# Side-chain swaps in a nanobody against DivK

The target was the polar-differentiation response regulator DivK from Lignipirellula cremea.

Target sequence: MPKILLIEDNESNRDLITRYLELFEYEVATATNGWEGLKRIQEEHAGIDLVLMDMNLPELDGWEVARRVKAEEATRGLPIIALTAHAMVGDRERALAAGCDDYATKPIDFPILFSKMESLQSKASI

Starting nanobody, numbered sequentially along the chain: QVQLQESGGGLVQAGGSLRLSCAASGTSSITLMDGWYRQAPGKQREWVAGIGLLGRTRYADFVKGRFTISRDNAKNTVFLQMNSLKPEDTAVYYCNRVVWRGGRIESPWGKGTQVTVSS

This is the structural model for those sequences.
């Protein structure tokens, strides 16, 4: 069963996304801020298949988490989908420049998000 | 709104094969995943296999290599080919469809089909 790390500080969003992921038979772990998320990736990356990460996180933001994860050889292969509040071209380019593998805008279009997750799973198995 | 009907269950000897079908009917919606589940008496329902929007398949560890999930979009039907059946595969098999309709997820279930594997 693929394991997803969801990094999202908003409790309602975290609960909704978790519930939908579990309908798709994903195992879900959560983190509520960038520091917790980074620590879990560093310690548990071998058991994590994909990261969903809000980019607007308090303290250590999602852009910096992505940069650090992708800078380390042990974790750089871990797929990251950025969750962003803006659908502007600059936000897509910023997510990709930080090393994210894809992005999704809020409010989340779940069919699109799930298709992007499905597409990235073959990369995670390598 | 979406209705699911399983068929193809029955009694089979160990080592045998069955092909389950799940025919879907009802209003149009975006199908996000089709899945097969099973429930043996006194056990919780457990996931067996799934096929996603892009056609990628996933299997529970206990059935990997013996079962194959597939989909025929023209017939709106999902299949489970079960080979090398074992007595522990005896269960009611359910199909489940996860759909996106009207901005929300709906996850209807079929009524189930019995599979009985004798030793």
């Amino acid at each position: 069963m693929p394991k997803i790390l969801l990094i999202e500080d908003n409790e309602s969003n975290r609960d909704l996304i978790t519930r939908y992921l579990e309908l798709f038979e994903y195992e879900v772990a959560t983190a509520t801020n960038g520091w917790e998320g980074l620590k879990r990736i560093q310690e548990e990356h071998a058991g994590i298949d994909l990261v969903l990460m809000d980019m607007n996180l308090p303290e250590l933001d999602g852009w910096e988490v992505a940069r650090r994860v992708k800078a380390e050889e042990a974790t750089r292969g871990l797929p990251i989908i950025a969750l962003t509040a803006h659908a502007m071209v600059g936000d897509r380019e910023r997510a990709l420049a930080a090393g994210c593998d894809d992005y999704a805008t809020k409010p989340i279009d779940f069919p699109i998000l799930f298709s992007k997750m499905e597409s990235l799973q073959s990369k995670a198995s390598i | 709104q979406v209705q699911l009907q399983e068929s193809g269950g029955g009694l089979v000897q160990a080592g045998g094969s069955l092909r389950l079908s799940c025919a879907a009917s009802g209003t149009s919606s975006i199908t996000l995943m089709d899945g097969w589940y099973r429930q043996a008496p006194g056990k919780q329902r457990e996931w067996v296999a799934g096929i996603g929007l892009l056609g990628r398949t996933r299997y529970a560890d206990f059935v990997k290599g013996r079962f194959t999930i597939s989909r025929d979009n023209a017939k709106n039907t999902v299949f489970l080919q079960m080979n090398s059946l074992k007595p522990e595969d005896t269960a009611v098999y359910y199909c489940n469809r996860v759909v996106w309709r009207g901005g929300r997820i709906e996850s209807p279930w079929g009524k189930g089909t019995q599979v009985t594997v004798s030793s």

All structures and binding effects described here were computed, and none was measured in an experiment.

## Trial 1: arginine 58 to tyrosine

The binder's Arg58, in CDR2, lay against the target's Pro2 and hydrogen-bonded to the backbone of Phe24 and Glu25. Its swap to tyrosine amounted to a predicted downgrade to binding. The variant could not be placed reliably, leaving the cause unclear, and the starting design remained the template for further swaps.

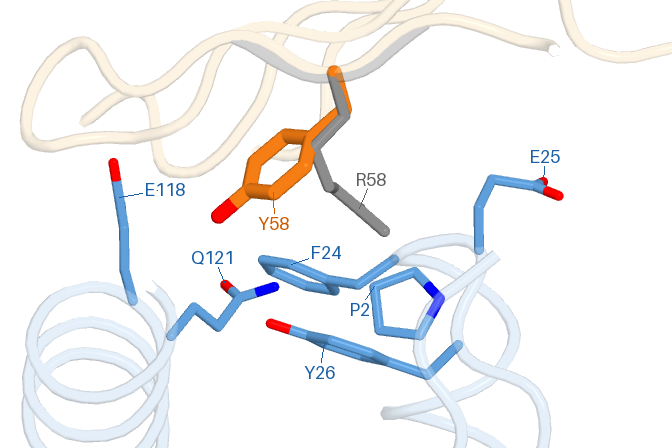
Arginine 58 to tyrosine, overlaid on the earlier pose near target Pro2, Phe24 and Glu25, with the old side chain gray, the new one orange and target residues blue. Each close-up shows one of several predicted models, with close polar atoms joined by dashes; the discussion ignores those that don't recur across predictions.

## Trial 2: methionine 33 to arginine, leucine 54 to methionine, arginine 56 to leucine

Met33, in CDR1, rested on the target's Phe24. In CDR2, Leu54 and Arg56 touched the target's Glu118 and bonded to it through their backbones, and Leu54 also reached Ser119. Once all three swaps were in the sequence, predicted affinity was higher, and this design became the template.

Arg33 stayed on Phe24 while adding a hydrogen bond to the target's Leu23 backbone and a salt bridge to Glu25. Met54 lay against target Ser115 and Glu118, and both CDR2 positions kept their backbone bonds. The new polar contacts plausibly helped, although this trial could not apportion credit.

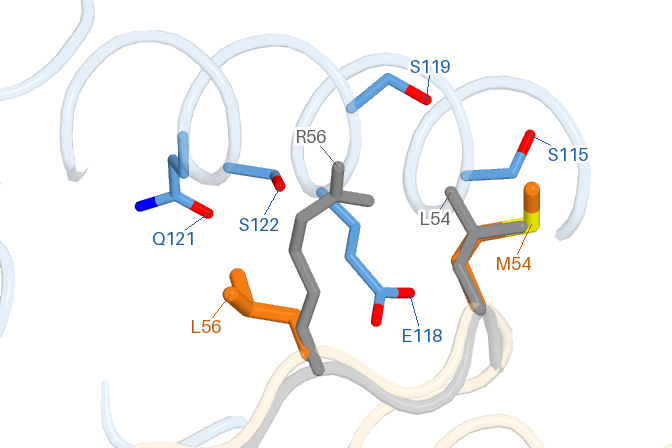
Arginine 56 to leucine and leucine 54 to methionine, near target Ser115, Glu118 and Ser119.

## Trial 3: leucine 56 to tyrosine, arginine 58 to lysine

Leu56 sat against the target's Glu118, while Arg58 touched Pro2 and bonded to the Phe24 backbone. The model suggested that the pair of swaps left affinity lower than before. No dependable pose emerged to show which was responsible, and neither was kept.

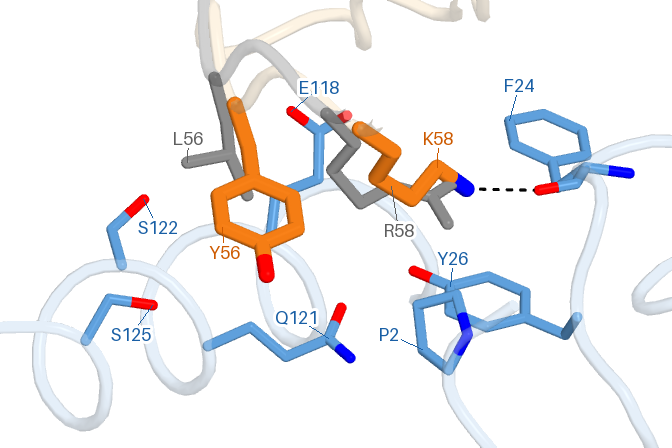
Leucine 56 to tyrosine and arginine 58 to lysine, near target Pro2, Phe24 and Glu118.

## Trial 4: arginine 33 to alanine, isoleucine 105 to valine

Arg33 engaged the target's Leu23, Phe24 and Glu25, and Ile105, in CDR3, leaned on Tyr20. The double substitution greatly reduced predicted affinity and was discarded. The binding arrangement was uncertain, but both swaps shortened side chains that had reached the target, so either could have cost contact.

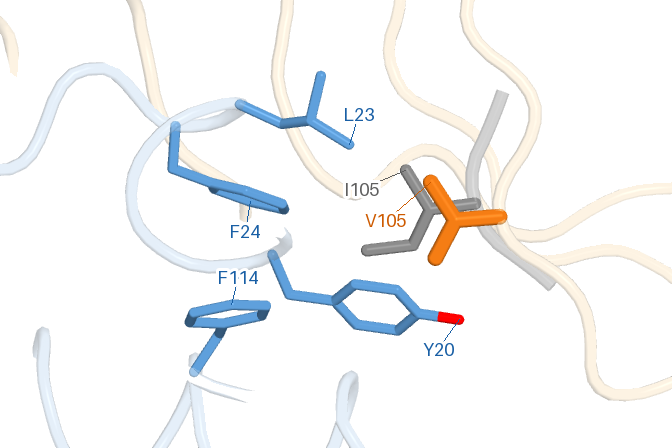
Isoleucine 105 to valine, near target Tyr20, Leu23 and Phe24.

## Trial 5: arginine 33 to methionine

This swap restored the original residue in place of the arginine that bonded to the target's Leu23 and Glu25. It proved a major downgrade to predicted binding, gave no trustworthy pose and was dropped. Methionine offers a long nonpolar chain but cannot donate a side-chain hydrogen bond, so arginine's charged tip probably mattered. The isolated reversal also supported a real contribution from Arg33 in trial 2.

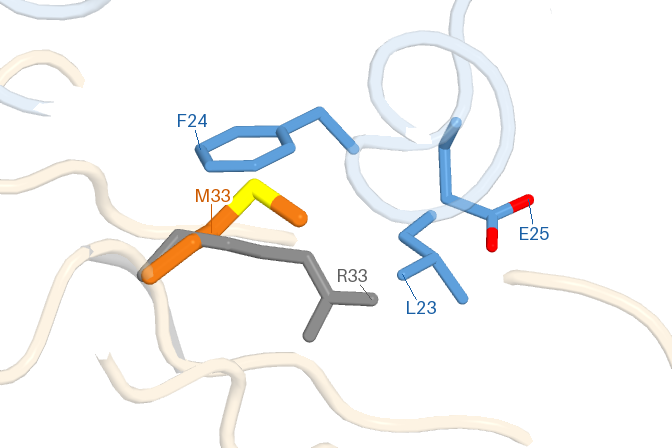
Arginine 33 to methionine, overlaid on the earlier pose beside target Leu23, Phe24 and Glu25.

## Trial 6: arginine 33 to serine, leucine 56 to isoleucine

Arg33 spanned the target's Leu23 to Glu25, and Leu56 adjoined Glu118. With serine and isoleucine in their places, expected affinity was far lower, and the template stood. The complex was not modelled with confidence. Serine was probably too short to replace arginine's bonds, while the effect of isoleucine could not be separated.

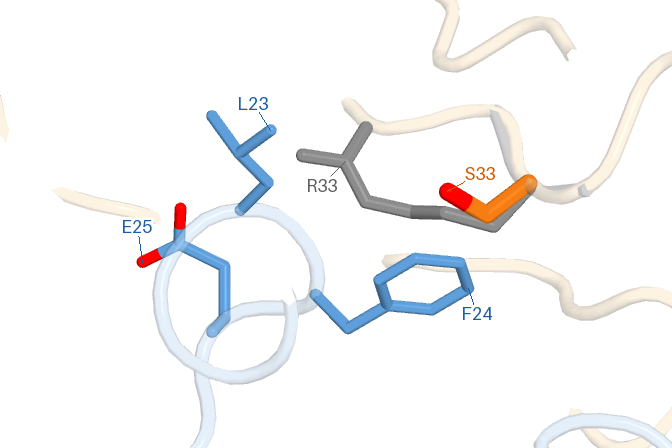
Arginine 33 to serine, overlaid on the earlier pose beside target Leu23, Phe24 and Glu25.

## Trial 7: methionine 54 to glutamate, isoleucine 105 to arginine

Met54 contacted the target's Ser115 and Glu118, and Ile105 contacted Tyr20. According to the model, these swaps lowered affinity, and they were not retained.

The nanobody adopted a different pose. Glu54 met target Ile112, while Arg105 lay against Phe24 and formed a salt bridge with Glu118. Repulsion between Glu54 and Glu118, attraction of Arg105 to that same carboxylate, or both may have driven the shift.

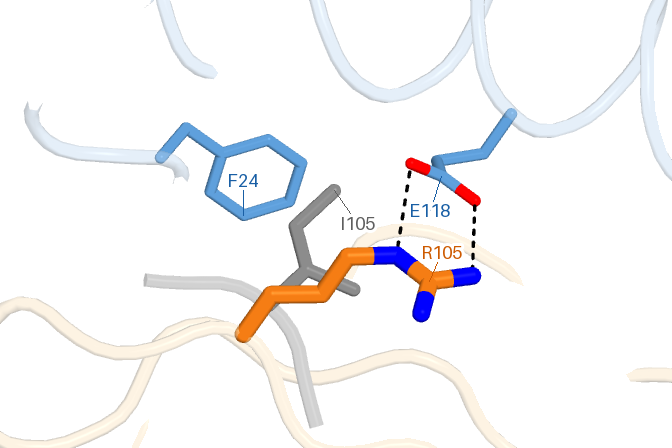
Isoleucine 105 to arginine near target Phe24 and Glu118, with the old binder overlaid on the new pose.

## Trial 8: glycine 52 to leucine

Gly52, in CDR2, only grazed the target's Glu118. The leucine substitution greatly enhanced predicted affinity and entered the template.

Leu52 nestled against Glu118, and the binder's Ile105 gained contact with target Phe114. Leucine probably filled space that glycine had left empty. Even beside an acidic residue this made chemical sense, because glutamate's methylene groups offer a nonpolar surface.

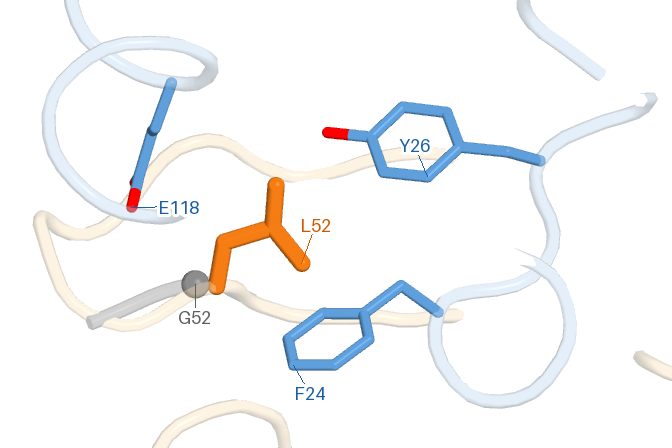
Glycine 52 to leucine, near target Phe24, Tyr26 and Glu118.

## Trial 9: arginine 33 to asparagine

In the updated template, Arg33 rested on the target's Phe24 and bonded to the Leu23 backbone, without the earlier salt bridge. Asparagine represented a steep downgrade to modelled binding and was set aside.

Asn33 still touched Phe24, as the binder's Leu52 now did, but the bond to Leu23 was gone. The shorter amide apparently lacked the reach to replace it.

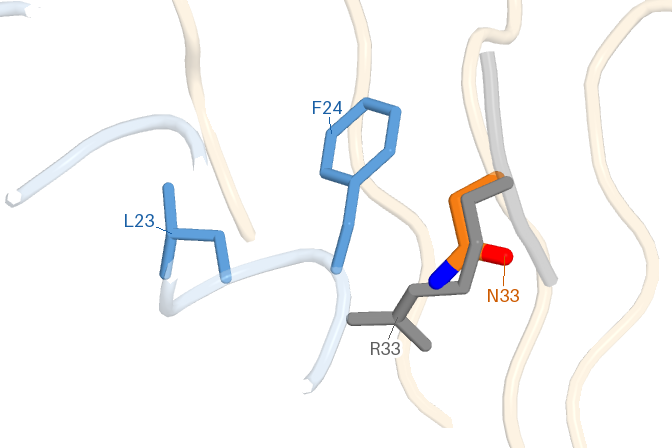
Arginine 33 to asparagine, beside target Leu23 and Phe24.

## Trial 10: leucine 53 to methionine, arginine 58 to tyrosine

Leu53, in CDR2, bonded through its backbone to the target's Glu118. Arg58 touched Pro2 and bonded to the Phe24 backbone. Once both were replaced, computed affinity rose, and the pair was carried forward.

Met53 preserved the backbone bond. Tyr58 kept the bond to Phe24 and lay against target Pro2, Phe24 and Tyr26, a ring-rich patch suited to an aromatic side chain. The binder's Leu52 gained contact with Phe24 and Leu56 with target Gln121, while Val98 left Phe24. Tyrosine 58 had lowered predicted affinity in trial 1, so either its value depended on the surrounding swaps or Met53 supplied the gain.

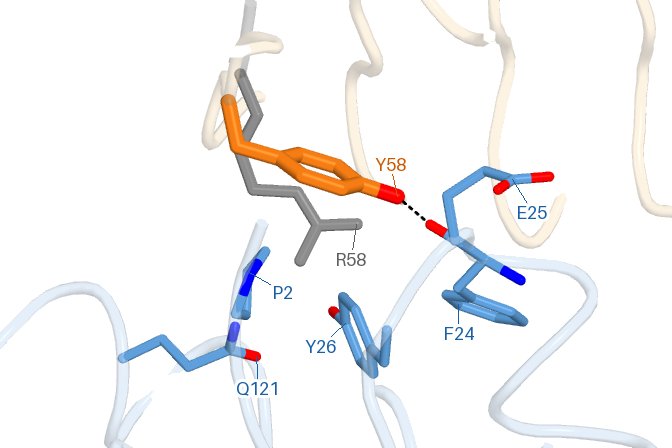
Arginine 58 to tyrosine, near target Pro2, Phe24 and Tyr26.

## Trial 11: arginine 33 to tyrosine, isoleucine 105 to valine

Arg33 held the target's Leu23 backbone and Phe24, while Ile105 met Tyr20. The model put affinity far lower after these swaps, so the template was unchanged. The pose was unresolved. Losing arginine fitted the earlier declines, and valine's share remained unknown.

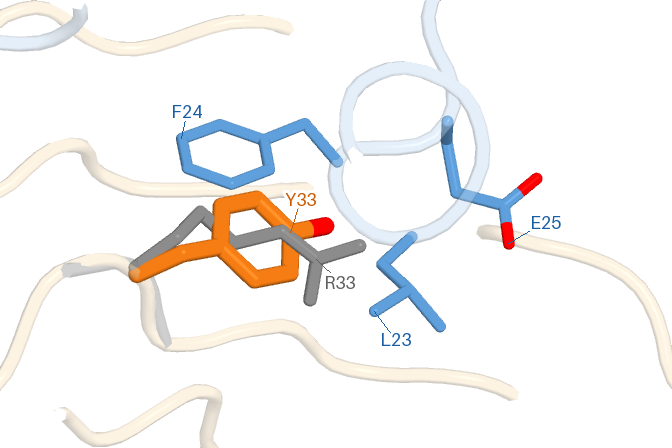
Arginine 33 to tyrosine, overlaid on the earlier pose beside target Leu23, Phe24 and Glu25.

## Trial 12: tyrosine 58 to phenylalanine

Tyr58 touched the target's Pro2, Phe24 and Tyr26 and bonded to the Phe24 backbone. The phenylalanine substitution was roughly neutral for predicted affinity, and tyrosine stayed.

Phe58 lay against target Met1 and Pro2 without the hydrogen bond, and the binder's Val98 regained Phe24. The hydroxyl thus seemed dispensable, perhaps because the rearranged packing compensated.

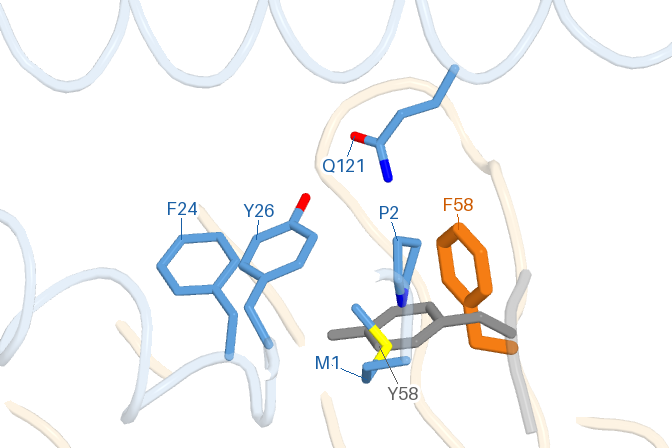
Tyrosine 58 to phenylalanine, near target Met1, Pro2, Phe24 and Tyr26.

## Trial 13: leucine 52 to isoleucine, tyrosine 58 to tryptophan

Leu52 contacted the target's Phe24 and Glu118, and Tyr58 occupied the patch around Pro2. Together the swaps were a large predicted downgrade to binding and were not adopted.

Ile52 kept leucine's partners. Trp58 retained Pro2 and Tyr26 but lost both packing and bonding to Phe24, and the binder's Met54 left target Ser115. The larger ring or isoleucine's different branching may have disturbed the fit.

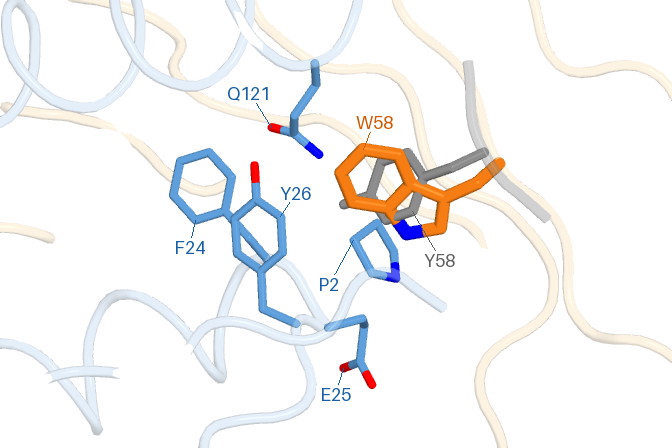
Tyrosine 58 to tryptophan, near target Pro2, Phe24 and Tyr26.

## Trial 14: arginine 33 to leucine, leucine 56 to glutamine, tryptophan 100 to phenylalanine

Arg33 engaged the target's Leu23 and Phe24, Leu56 met Glu118 and Gln121, and Trp100, in CDR3, covered Phe110 and Pro111. With all three replaced, expected affinity was much lower, and the variant was abandoned. No reliable arrangement was found. The loss of Arg33 might have sufficed, so little could be learned about the other swaps.

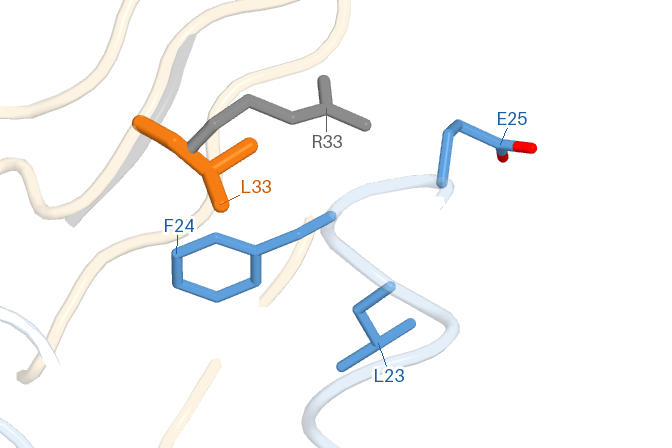
Arginine 33 to leucine, overlaid on the earlier pose beside target Leu23, Phe24 and Glu25.

## Trial 15: leucine 56 to glutamate

Leu56 rested on the target's Glu118 and Gln121, with its backbone bonded to Glu118. The model suggested that glutamate left affinity far lower, and leucine was retained.

Glu56 made only glancing contact with target Glu118 and Ser122, the backbone bond disappeared, and the binder's Tyr58 no longer lay against Phe24. Repulsion between the carboxylates probably loosened this part of CDR2.

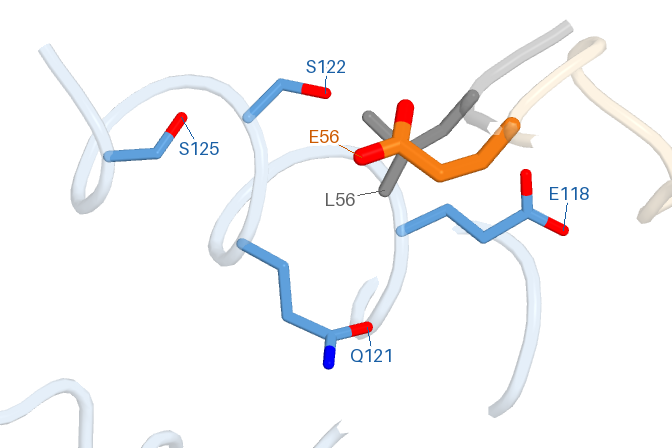
Leucine 56 to glutamate, near target Glu118, Gln121 and Ser122.

## Trial 16: arginine 33 to tyrosine

Arg33, still touching the target's Phe24 and bonded to the Leu23 backbone, was this time changed alone. The tyrosine substitution sharply reduced predicted affinity, yielded no credible pose and was not kept. A rigid ring presumably could not mimic arginine's flexible, charged reach. This swap alone was enough to account for a decline like that of trial 11.

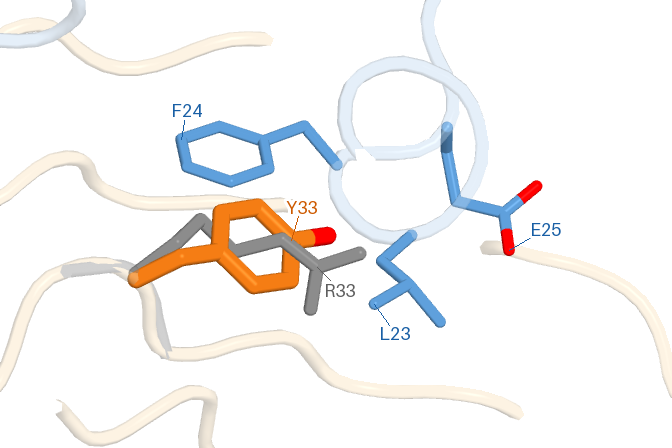
Arginine 33 to tyrosine, overlaid on the earlier pose beside target Leu23, Phe24 and Glu25.

## The best design

The template from trial 10 was the best overall, with a confidently modelled interface and predicted binding far better than at the start. It carried Arg33, Leu52, Met53, Met54, Leu56 and Tyr58.

Final sequence: QVQLQESGGGLVQAGGSLRLSCAASGTSSITLRDGWYRQAPGKQREWVAGILMMGLTYYADFVKGRFTISRDNAKNTVFLQMNSLKPEDTAVYYCNRVVWRGGRIESPWGKGTQVTVSS

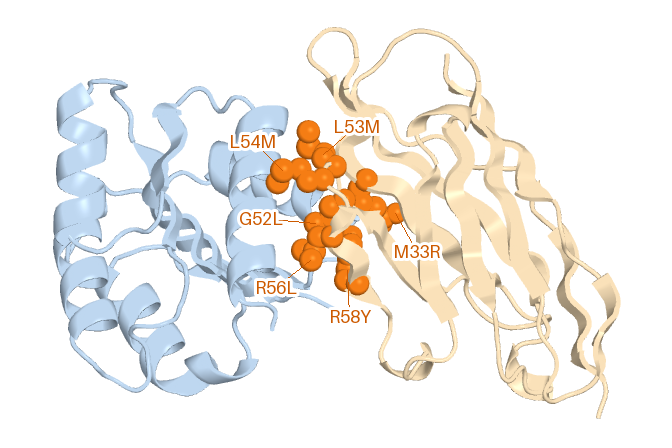
The whole final complex, with the target pale blue, the binder pale orange and side chains that differ from the start as orange spheres.

## What the predictions favored

The interface centered on the target's Leu23 to Tyr26 stretch and its helical Glu118. At binder position 33, the predictions favored arginine, long enough to lie on Phe24 while bonding to the Leu23 backbone. Every variant that replaced it fared far worse.

Around Glu118, the favored design combined backbone hydrogen bonds from binder residues 53 to 56 with nonpolar side chains: leucine filling position 52, methionine at 54 and leucine at 56. Position 58 accepted tyrosine or phenylalanine beside target Pro2 once the other swaps were present.

Further contacts came from the binder's Leu32 on target Phe24, Pro111 and Phe114, framework Tyr37 and Trp47 on Glu25, Val98 on Leu23, Trp100 on Phe110 and Pro111, and Ile105 on Tyr20. None of these was changed alone, so their requirements remained open.

The predictions argued against giving up Arg33, leaving position 52 as glycine, or placing an acid near Glu118, most clearly at position 56. Glutamate at 54 and lysine or tryptophan at 58 were also disfavored, although only in combination with other swaps.